Side-chain changes in a nanobody against a rhodanese-like domain

The surface covered by the nanobody consisted mostly of loops, bordered by helices and a stretch of strand, and it mixed acidic residues and lysines with a small hydrophobic patch. It belonged to the target, a rhodanese-like domain-containing protein from the Bacteroidota/Chlorobiota group. All structures and binding outcomes here were predicted from modeled interfaces, not measured.

Target sequence: MKIDNIDPHRFKALLETGEYELIDVRTKQEYDKARLDDCLLIDAYDSEFQENINKLDKEKKFLIYCRSGSRSMMTLQLMQMCGFKEAYDLKGGILSWSRQGFEVKK

Starting binder sequence: DVQLQESGGGLVQAGGSLRLSCAASGSISKFYKVGWWRQAPGKEREFVARISNSGSIKLADSVKGRFTISIDSAENTLALQMNRLKPEDTAVYYCFASGIPSYWGQGTQVTVSS

Structure prediction before any mutation:
């Protein structure tokens, strides 16, 4: 089981392999305004959040992010408890990603 | 629920070509990503190629320059054109659609003989 909070350079490298499913756990409004890439959107504030996470294929590998890292860290903890094999969140969220000068989609 | 059905697999000599298709019972455009994974005997399923709903394409390094992924919106199918096939490409190829939930096809066998 590989669960960790990783920096933007490491996150970008994993994202570029194509082997990971990207999850944005922000709101739809946040997602529509700017995002790392087109991805699964699972709003951490949704009343069905835990149910939606449990619908994911636990044998897949995941990259999770939010605005600043708080929601995605809580998501990692839930995924660990639910038996997911491999997942990483983006330390500092999309804010940290943008500070590195990495591309975002609008 | 969505059903994914692969076709186009078979036996081919090294250097040959095959075209795989994946038919979906629902609109492919509703998925964030659709793509292909493969599994050789005794190995873990590995990524081959995917295309996102914005048209962004990613290919595994082992297939770059040889494989092409595309969507045929008229037929609502995902295709994988495989050229210059090698024995190492031998595997069951699976169609995958990323969503909530995600869906896998049943797989199609590709066998590349030397």
């Amino acid at each position: 089981m590989k669960i960790d909070n990783i920096d933007p350079h490491r996150f970008k490298a994993l994202l570029e392999t194509g082997e990971y499913e990207l999850i944005d756990v922000r709101t739809k409004q946040e997602y529509d305004k700017a995002r790392l890439d087109d991805c699964l959107l699972i709003d951490a504030y949704d009343s069905e959040f835990q149910e939606n996470i449990n619908k994911l294929d636990k044998e897949k590998k995941f990259l999770i992010y939010c605005r600043s890292g708080s929601r995605s860290m809580m998501t990692l903890q839930l995924m660990q408890m639910c038996g997911f094999k491999e997942a990483y969140d983006l330390k500092g969220g999309i804010l940290s990603w943008s500070r590195q000068g990495f591309e975002v989609k609008k | 629920d969505v059903q994914l059905q692969e076709s186009g697999g078979g036996l081919v000599q090294a250097g040959g070509s095959l075209r795989l298709s994946c038919a979906a019972s629902g609109s492919i455009s509703k998925f964030y990503k659709v793509g292909w994974w493969r599994q050789a005997p005794g190995k873990e399923r590995e990524f081959v190629a995917r295309i996102s709903n914005s048209g962004s394409i990613k290919l595994a390094d082992s297939v770059k320059g040889r494989f092409t992924i595309s969507i045929d919106s008229a037929e609502n199918t995902l295709a994988l054109q495989m050229n210059r096939l090698k024995p190492e490409d031998t595997a069951v190829y699976y169609c995958f659609a990323s969503g909530i939930p995600s869906y896998w096809g049943q797989g199609t066998q590709v066998t590349v003989s030397s």

Numbering is sequential along each chain and follows no antibody scheme. In the starting model, binder Y32 in CDR1 lay against target C39 and L40, and binder I100 in CDR3 against target I42, N52 and K55. Binder F96, S98 and W104 faced a charged cluster formed by target E21, D57 and K60. The binder's W37, F47 and K58 covered the target from E16 to E19, while its S54 reached target D38 and K105. Each variant was made from the best design so far, called the parent, and compared with it.

The first variant carried F96N, and its predicted affinity increased relative to the parent. In CDR3, the phenylalanine had rested against target E21 and K60, whereas the asparagine formed a hydrogen bond to K60. Binder Y32 and K33 also gained hydrogen bonds to the target backbone at L22 and Y20, respectively, and binder S52 settled against target D38. A small amide probably suited these charged neighbors better than a ring that shielded them from water. The change was kept.

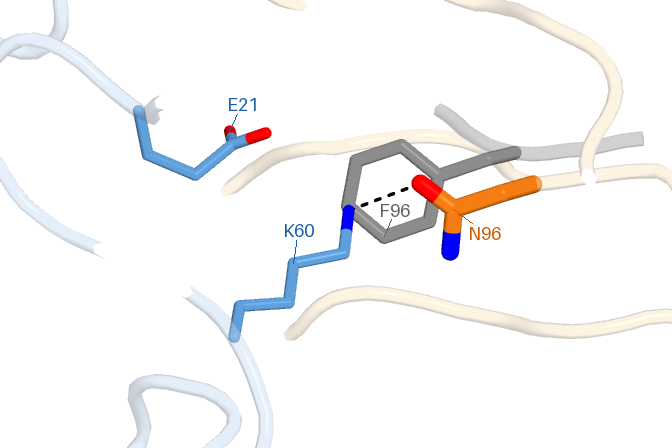
F96N beside target E21 and K60, with the old side chain in gray, the new one in orange and target residues in blue. Dashes in these pictures mark polar contacts in a single prediction; a bond that most other predictions lack is treated as absent in the text.

When the binder carried R50G, its predicted affinity rose. This CDR2 arginine had only grazed target G18, and the glycine made no lasting contact. Elsewhere, binder Y32 gained a hydrogen bond to target E21 and binder K33 one to the backbone of target G18, although binder K58 lost its bond to the backbone of target E16. Removing a long, little-used side chain may have let CDR1 sit more closely. R50G joined F96N in the parent.

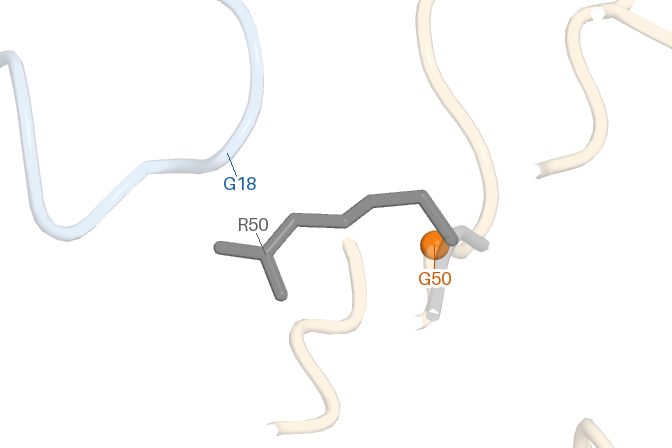
R50G beside target G18.

Judged against the parent, S56T conferred essentially no change in predicted binding. The CDR2 serine had brushed target D38, and the threonine made similarly faint contact with D38 and K105. The added methyl group apparently found little to do at this margin of the interface, and the serine stayed.

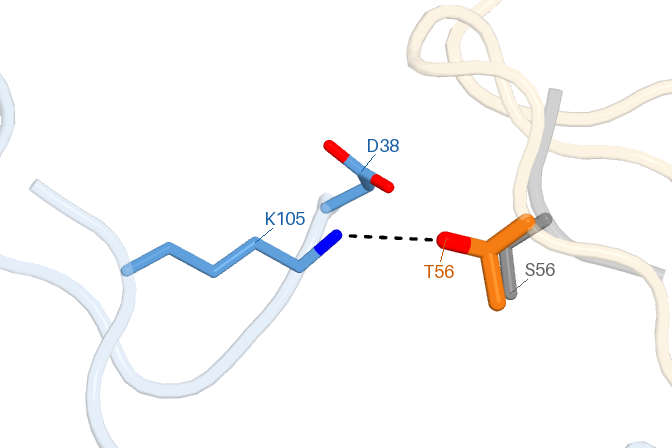
S56T with target D38 and K105.

For variant Y32M, predicted affinity decreased sharply relative to the parent. The tyrosine had lain across target E21, D38, C39 and L40, with hydrogen bonds to E21 and the backbone of L22. Methionine retained only the packing against D38 and C39. Binder K33 lost its bond to the backbone of target Y20, and binder S52 its hold on target D38, though binder I100 gained contact with target L56. A flexible chain seemed a poor substitute for the ring, and the change was discarded.

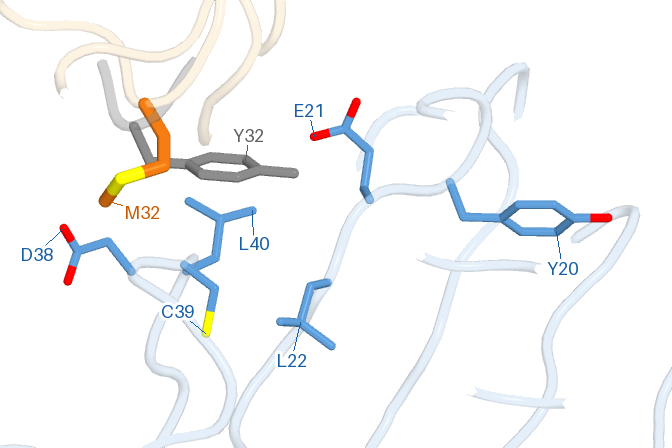
Y32M among target Y20, E21, L22, D38, C39 and L40.

With Y32K on the binder, affinity was predicted to fall steeply. Of the tyrosine's contacts, lysine preserved only that with target C39. Binder K33 lost both its salt bridge to target E21 and its bond to the backbone of target Y20, and binder S52 lost its hydrogen bond to target D38. Despite the acidic residues nearby, the new positive charge found no partner, and it probably fitted poorly beside the nonpolar patch. The parent kept its tyrosine.

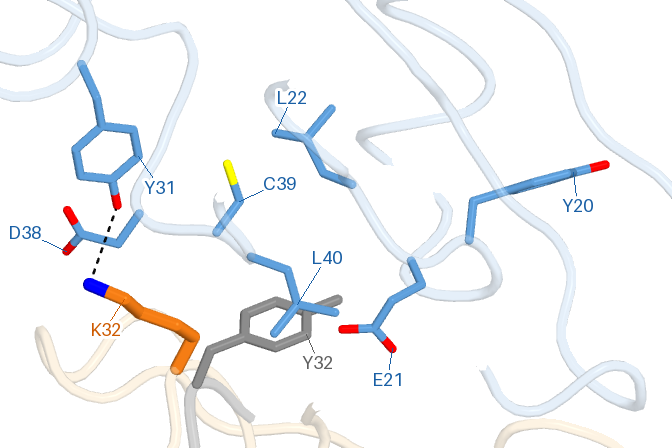
Y32K among target Y20, E21, L22, Y31, D38, C39 and L40.

Compared with the parent, S102K conferred greatly diminished predicted binding and was dropped. The CDR3 serine had been in light contact with target D57 and K60. The variant could not be placed reliably on the target, so no contacts were available to explain the loss. Crowding or repulsion from target K60 was plausible, but remained conjecture.

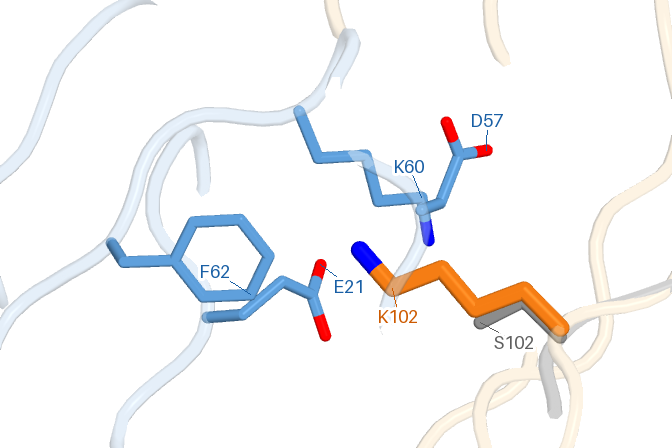
S102K laid onto the parent's pose, with target E21, D57, K60 and F62.

The next variant was S102N, whose computed affinity decreased relative to the parent. Asparagine engaged the target more than serine had, lying against D57 and hydrogen bonding to K60. However, binder K33 lost its bonds to the target backbone at G18 and Y20, and binder I100 came away from target L40. The local gain appeared to come at the expense of the fit elsewhere, and the serine was retained.

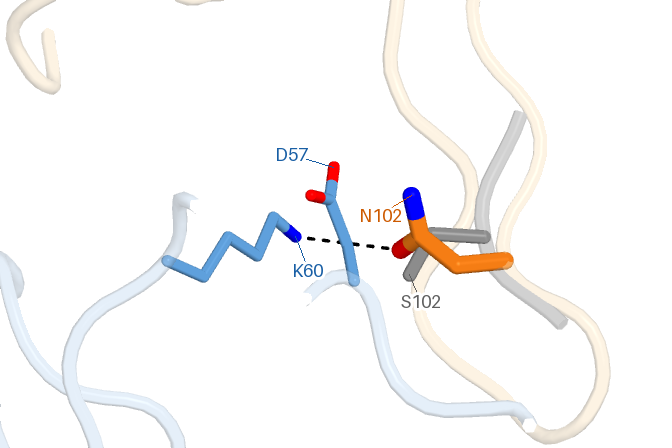
S102N with target D57 and K60.

When the binder carried S98D, its predicted affinity fell far below the parent's. This CDR3 serine had formed hydrogen bonds to both target E21 and K60, while the variant yielded no trustworthy model of the complex. A hydroxyl can donate and accept hydrogen bonds, but a carboxylate only accepts them, and here it would presumably have been repelled by E21. The change was not kept.

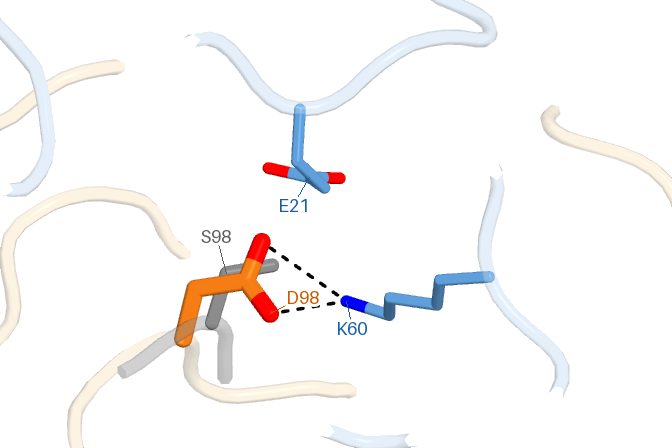
S98D with target E21 and K60.

Set against the parent, Y32H conferred much weaker predicted binding. Histidine still rested on target C39 and L40, but it lacked the tyrosine's packing against target E21 and D38 and its hydrogen bonds to E21 and the L22 backbone. Aromatic character alone was apparently insufficient, perhaps because this smaller ring was also rather polar for the patch. The parent was unchanged.

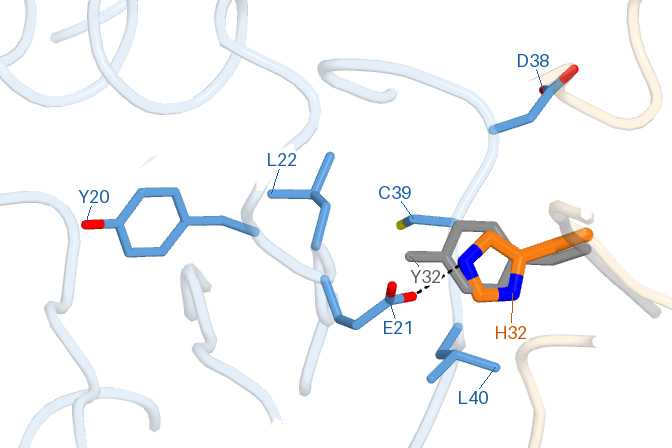
Y32H among target Y20, E21, L22, D38, C39 and L40.

In variant S52G, predicted affinity increased relative to the parent. The CDR2 serine had pressed against target D38 and hydrogen bonded to it, whereas glycine scarcely reached it. The backbone of binder S54 now formed a hydrogen bond to that aspartate, while binder K33 lost its bond to the backbone of target G18. The space or flexibility afforded by glycine may have allowed the loop to close around D38. The parent became F96N/R50G/S52G.

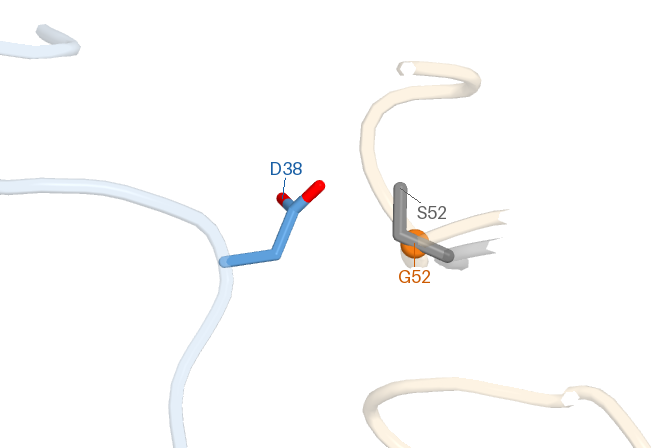
S52G beside target D38.

With S102D on the binder, modeled affinity fell. Where the serine had only skimmed target K60, aspartate formed a salt bridge with it, and binder W37 also gained contact with that lysine. The new carboxylate lay close to target D57, however, and repulsion between the like charges probably outweighed the benefit. The serine stayed.

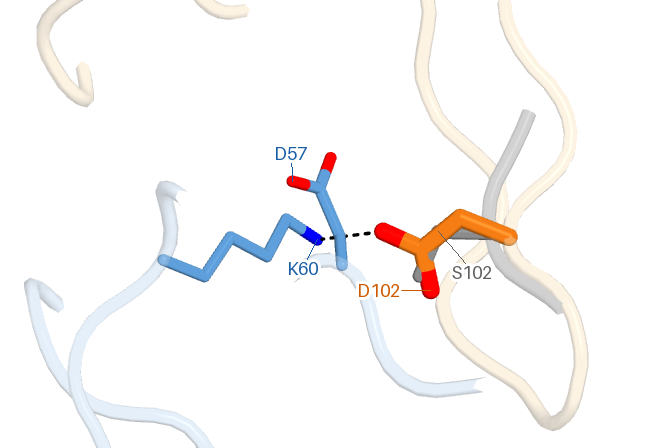
S102D with target D57 and K60.

Judged against the parent, G52E conferred severely diminished predicted binding. Glycine had hardly touched target D38, and the glutamate brought a negative charge near target D37. Binder S54 lost its backbone and side-chain hydrogen bonds to target D38, and binder K58 its salt bridge to target D37. Contacts gained by binder K33 and W37 did not compensate. Both charge and bulk likely disturbed CDR2 at this acidic loop, and the glycine was retained.

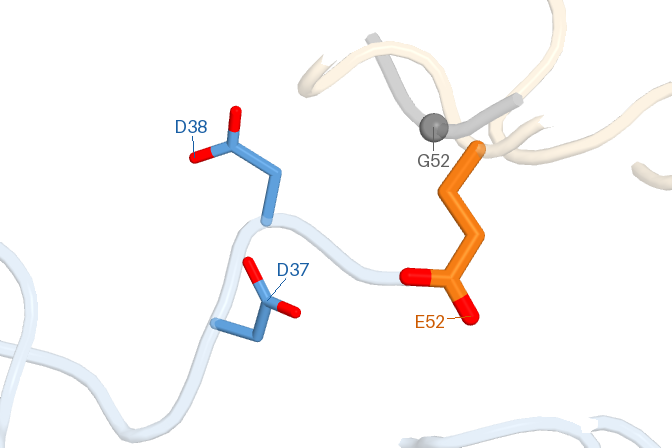
G52E with target D37 and D38.

For variant Y32P, predicted affinity roughly matched that of the parent. Proline kept the packing against target C39 and L40 but gave up the contact with target D38 and the hydrogen bond to target E21. The link from binder K33 to target E21 was lost, as was that from binder S98 to target K60. Meanwhile, binder S98 replaced I100 against target L40, binder I100 reached target N52, and binder S102 bonded to target D57. A compact, rigid, nonpolar ring, aided by these adjustments, may have offset the losses, suggesting that the tyrosine hydroxyl was dispensable in this parent. The change was not carried forward.

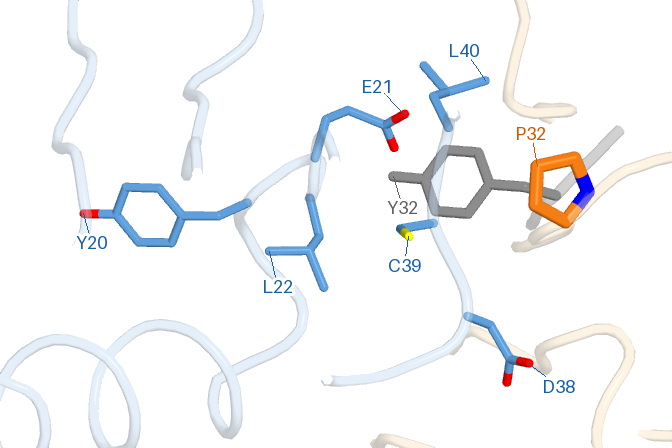
Y32P among target Y20, E21, L22, D38, C39 and L40.

When the binder carried S102P, its predicted affinity held steady. Proline exchanged the serine's faint contact with target K60 for packing against target D57, and binder W37 gained contact with K60. Unlike lysine, asparagine and aspartate, it projected no polar group toward this charged pair, which might explain why it was tolerated. The parent remained as it was.

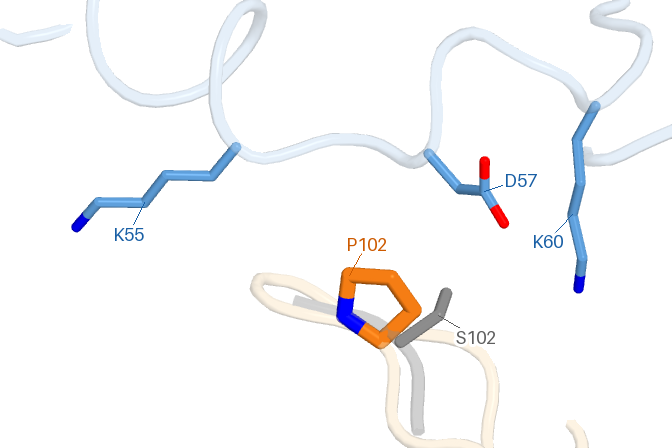
S102P with target K55, D57 and K60.

Compared with the parent, I100L conferred no appreciable change in predicted binding. Isoleucine had lain against target L40, I42 and K55, and leucine kept these contacts while extending to target N52 and L56. The two isomers seemed to cover the hydrophobic patch about equally well despite leucine's wider reach, and the isoleucine stayed.

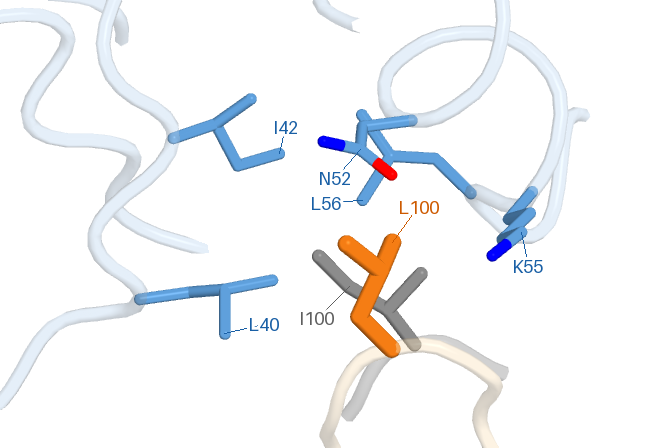
I100L among target L40, I42, N52, K55 and L56.

S56T was then made in the parent containing G52, and computed affinity approximately matched that parent's. The serine had only brushed target D38 and K105, but the threonine formed a hydrogen bond to K105, and binder K58 gained one to the backbone of target L15. Such peripheral bonds may have done little more than replace bonds to water. The change was left out.

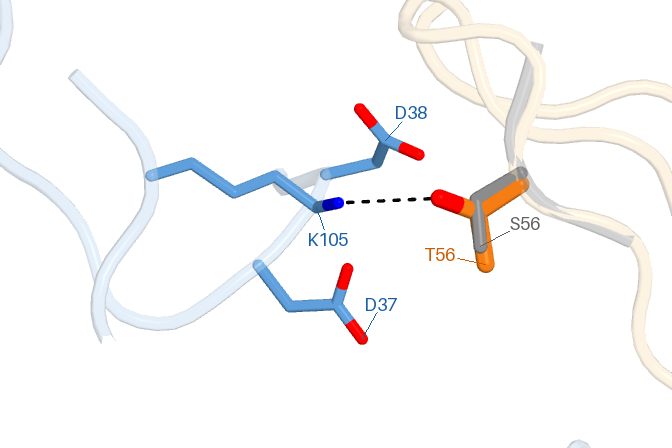
S56T with target D37, D38 and K105.

With N96W on the binder, affinity was predicted to fall sharply. Tryptophan lay against target E21 and K60, much as the original phenylalanine had, and lacked the asparagine's hydrogen bond. Binder S98 lost its bonds to both residues and binder K33 its salt bridge to E21, with only a new contact between binder I100 and target N52 in return. The large ring probably crowded the polar network, and the asparagine was kept.

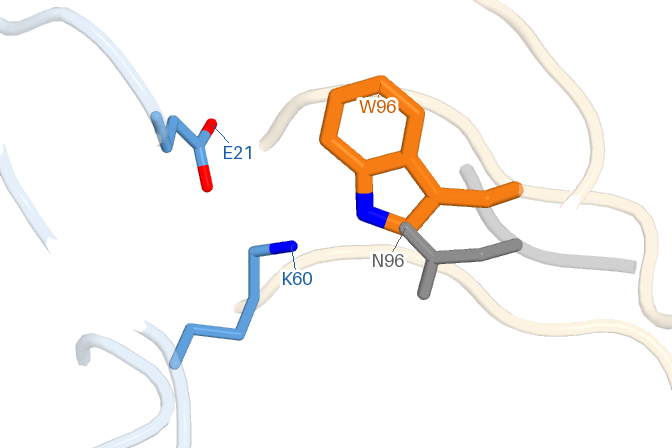
N96W with target E21 and K60.

Set against the parent, K33Y conferred far poorer predicted binding and was discarded. The CDR1 lysine had supplied a hydrogen bond to the backbone of target Y20 and a salt bridge to target E21. No dependable arrangement of the complex emerged for the variant, so the cause was uncertain, although exchanging a positive charge for a bulky neutral ring beside E21 was a likely contributor.

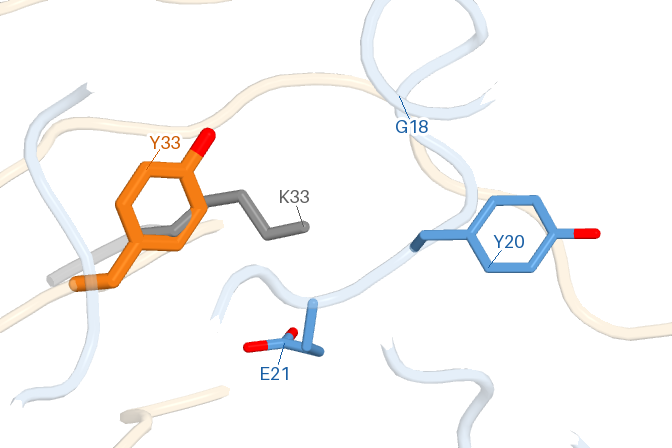
K33Y with target G18, Y20 and E21.

The best design overall was F96N/R50G/S52G, which had a confidently modeled interface and was predicted to bind far better than the starting nanobody.

Final binder sequence: DVQLQESGGGLVQAGGSLRLSCAASGSISKFYKVGWWRQAPGKEREFVAGIGNSGSIKLADSVKGRFTISIDSAENTLALQMNRLKPEDTAVYYCNASGIPSYWGQGTQVTVSS

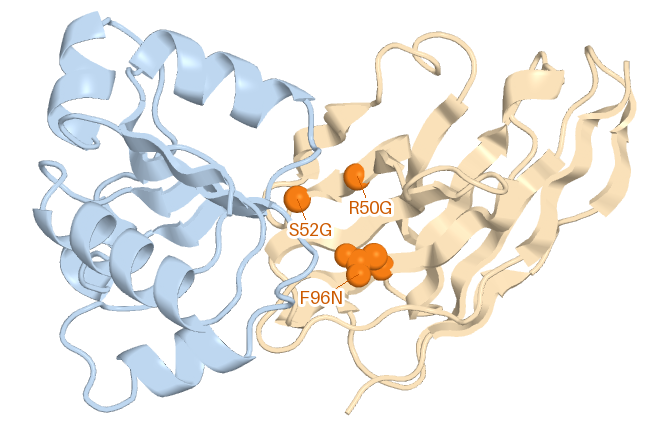
The whole final complex, with the target in pale blue, the binder in pale orange and the changes F96N/R50G/S52G as orange spheres.

Taken together, the predictions favored a binder that met target E21 and K60 with a polar network: a lysine at binder position 33, a small amide at 96 and a hydroxyl at 98. They favored covering target C39, L40 and I42 with tyrosine or proline at binder position 32 and a branched aliphatic residue at 100. In CDR2 they preferred glycine at 50 and 52, with binder S54 holding target D38 and binder K58 paired with target D37, while serine and threonine served equally at 56. The binder's framework residues W37, F47 and W104 completed the interface, although, like S54 and K58, they were never varied.

On the binder, the predictions disfavored aromatic rings at 33 and 96, acidic side chains at 52 and 98, and methionine, lysine or histidine at 32. Position 102 was best left as serine or proline, since larger polar side chains lowered predicted affinity even when they made new bonds to the target.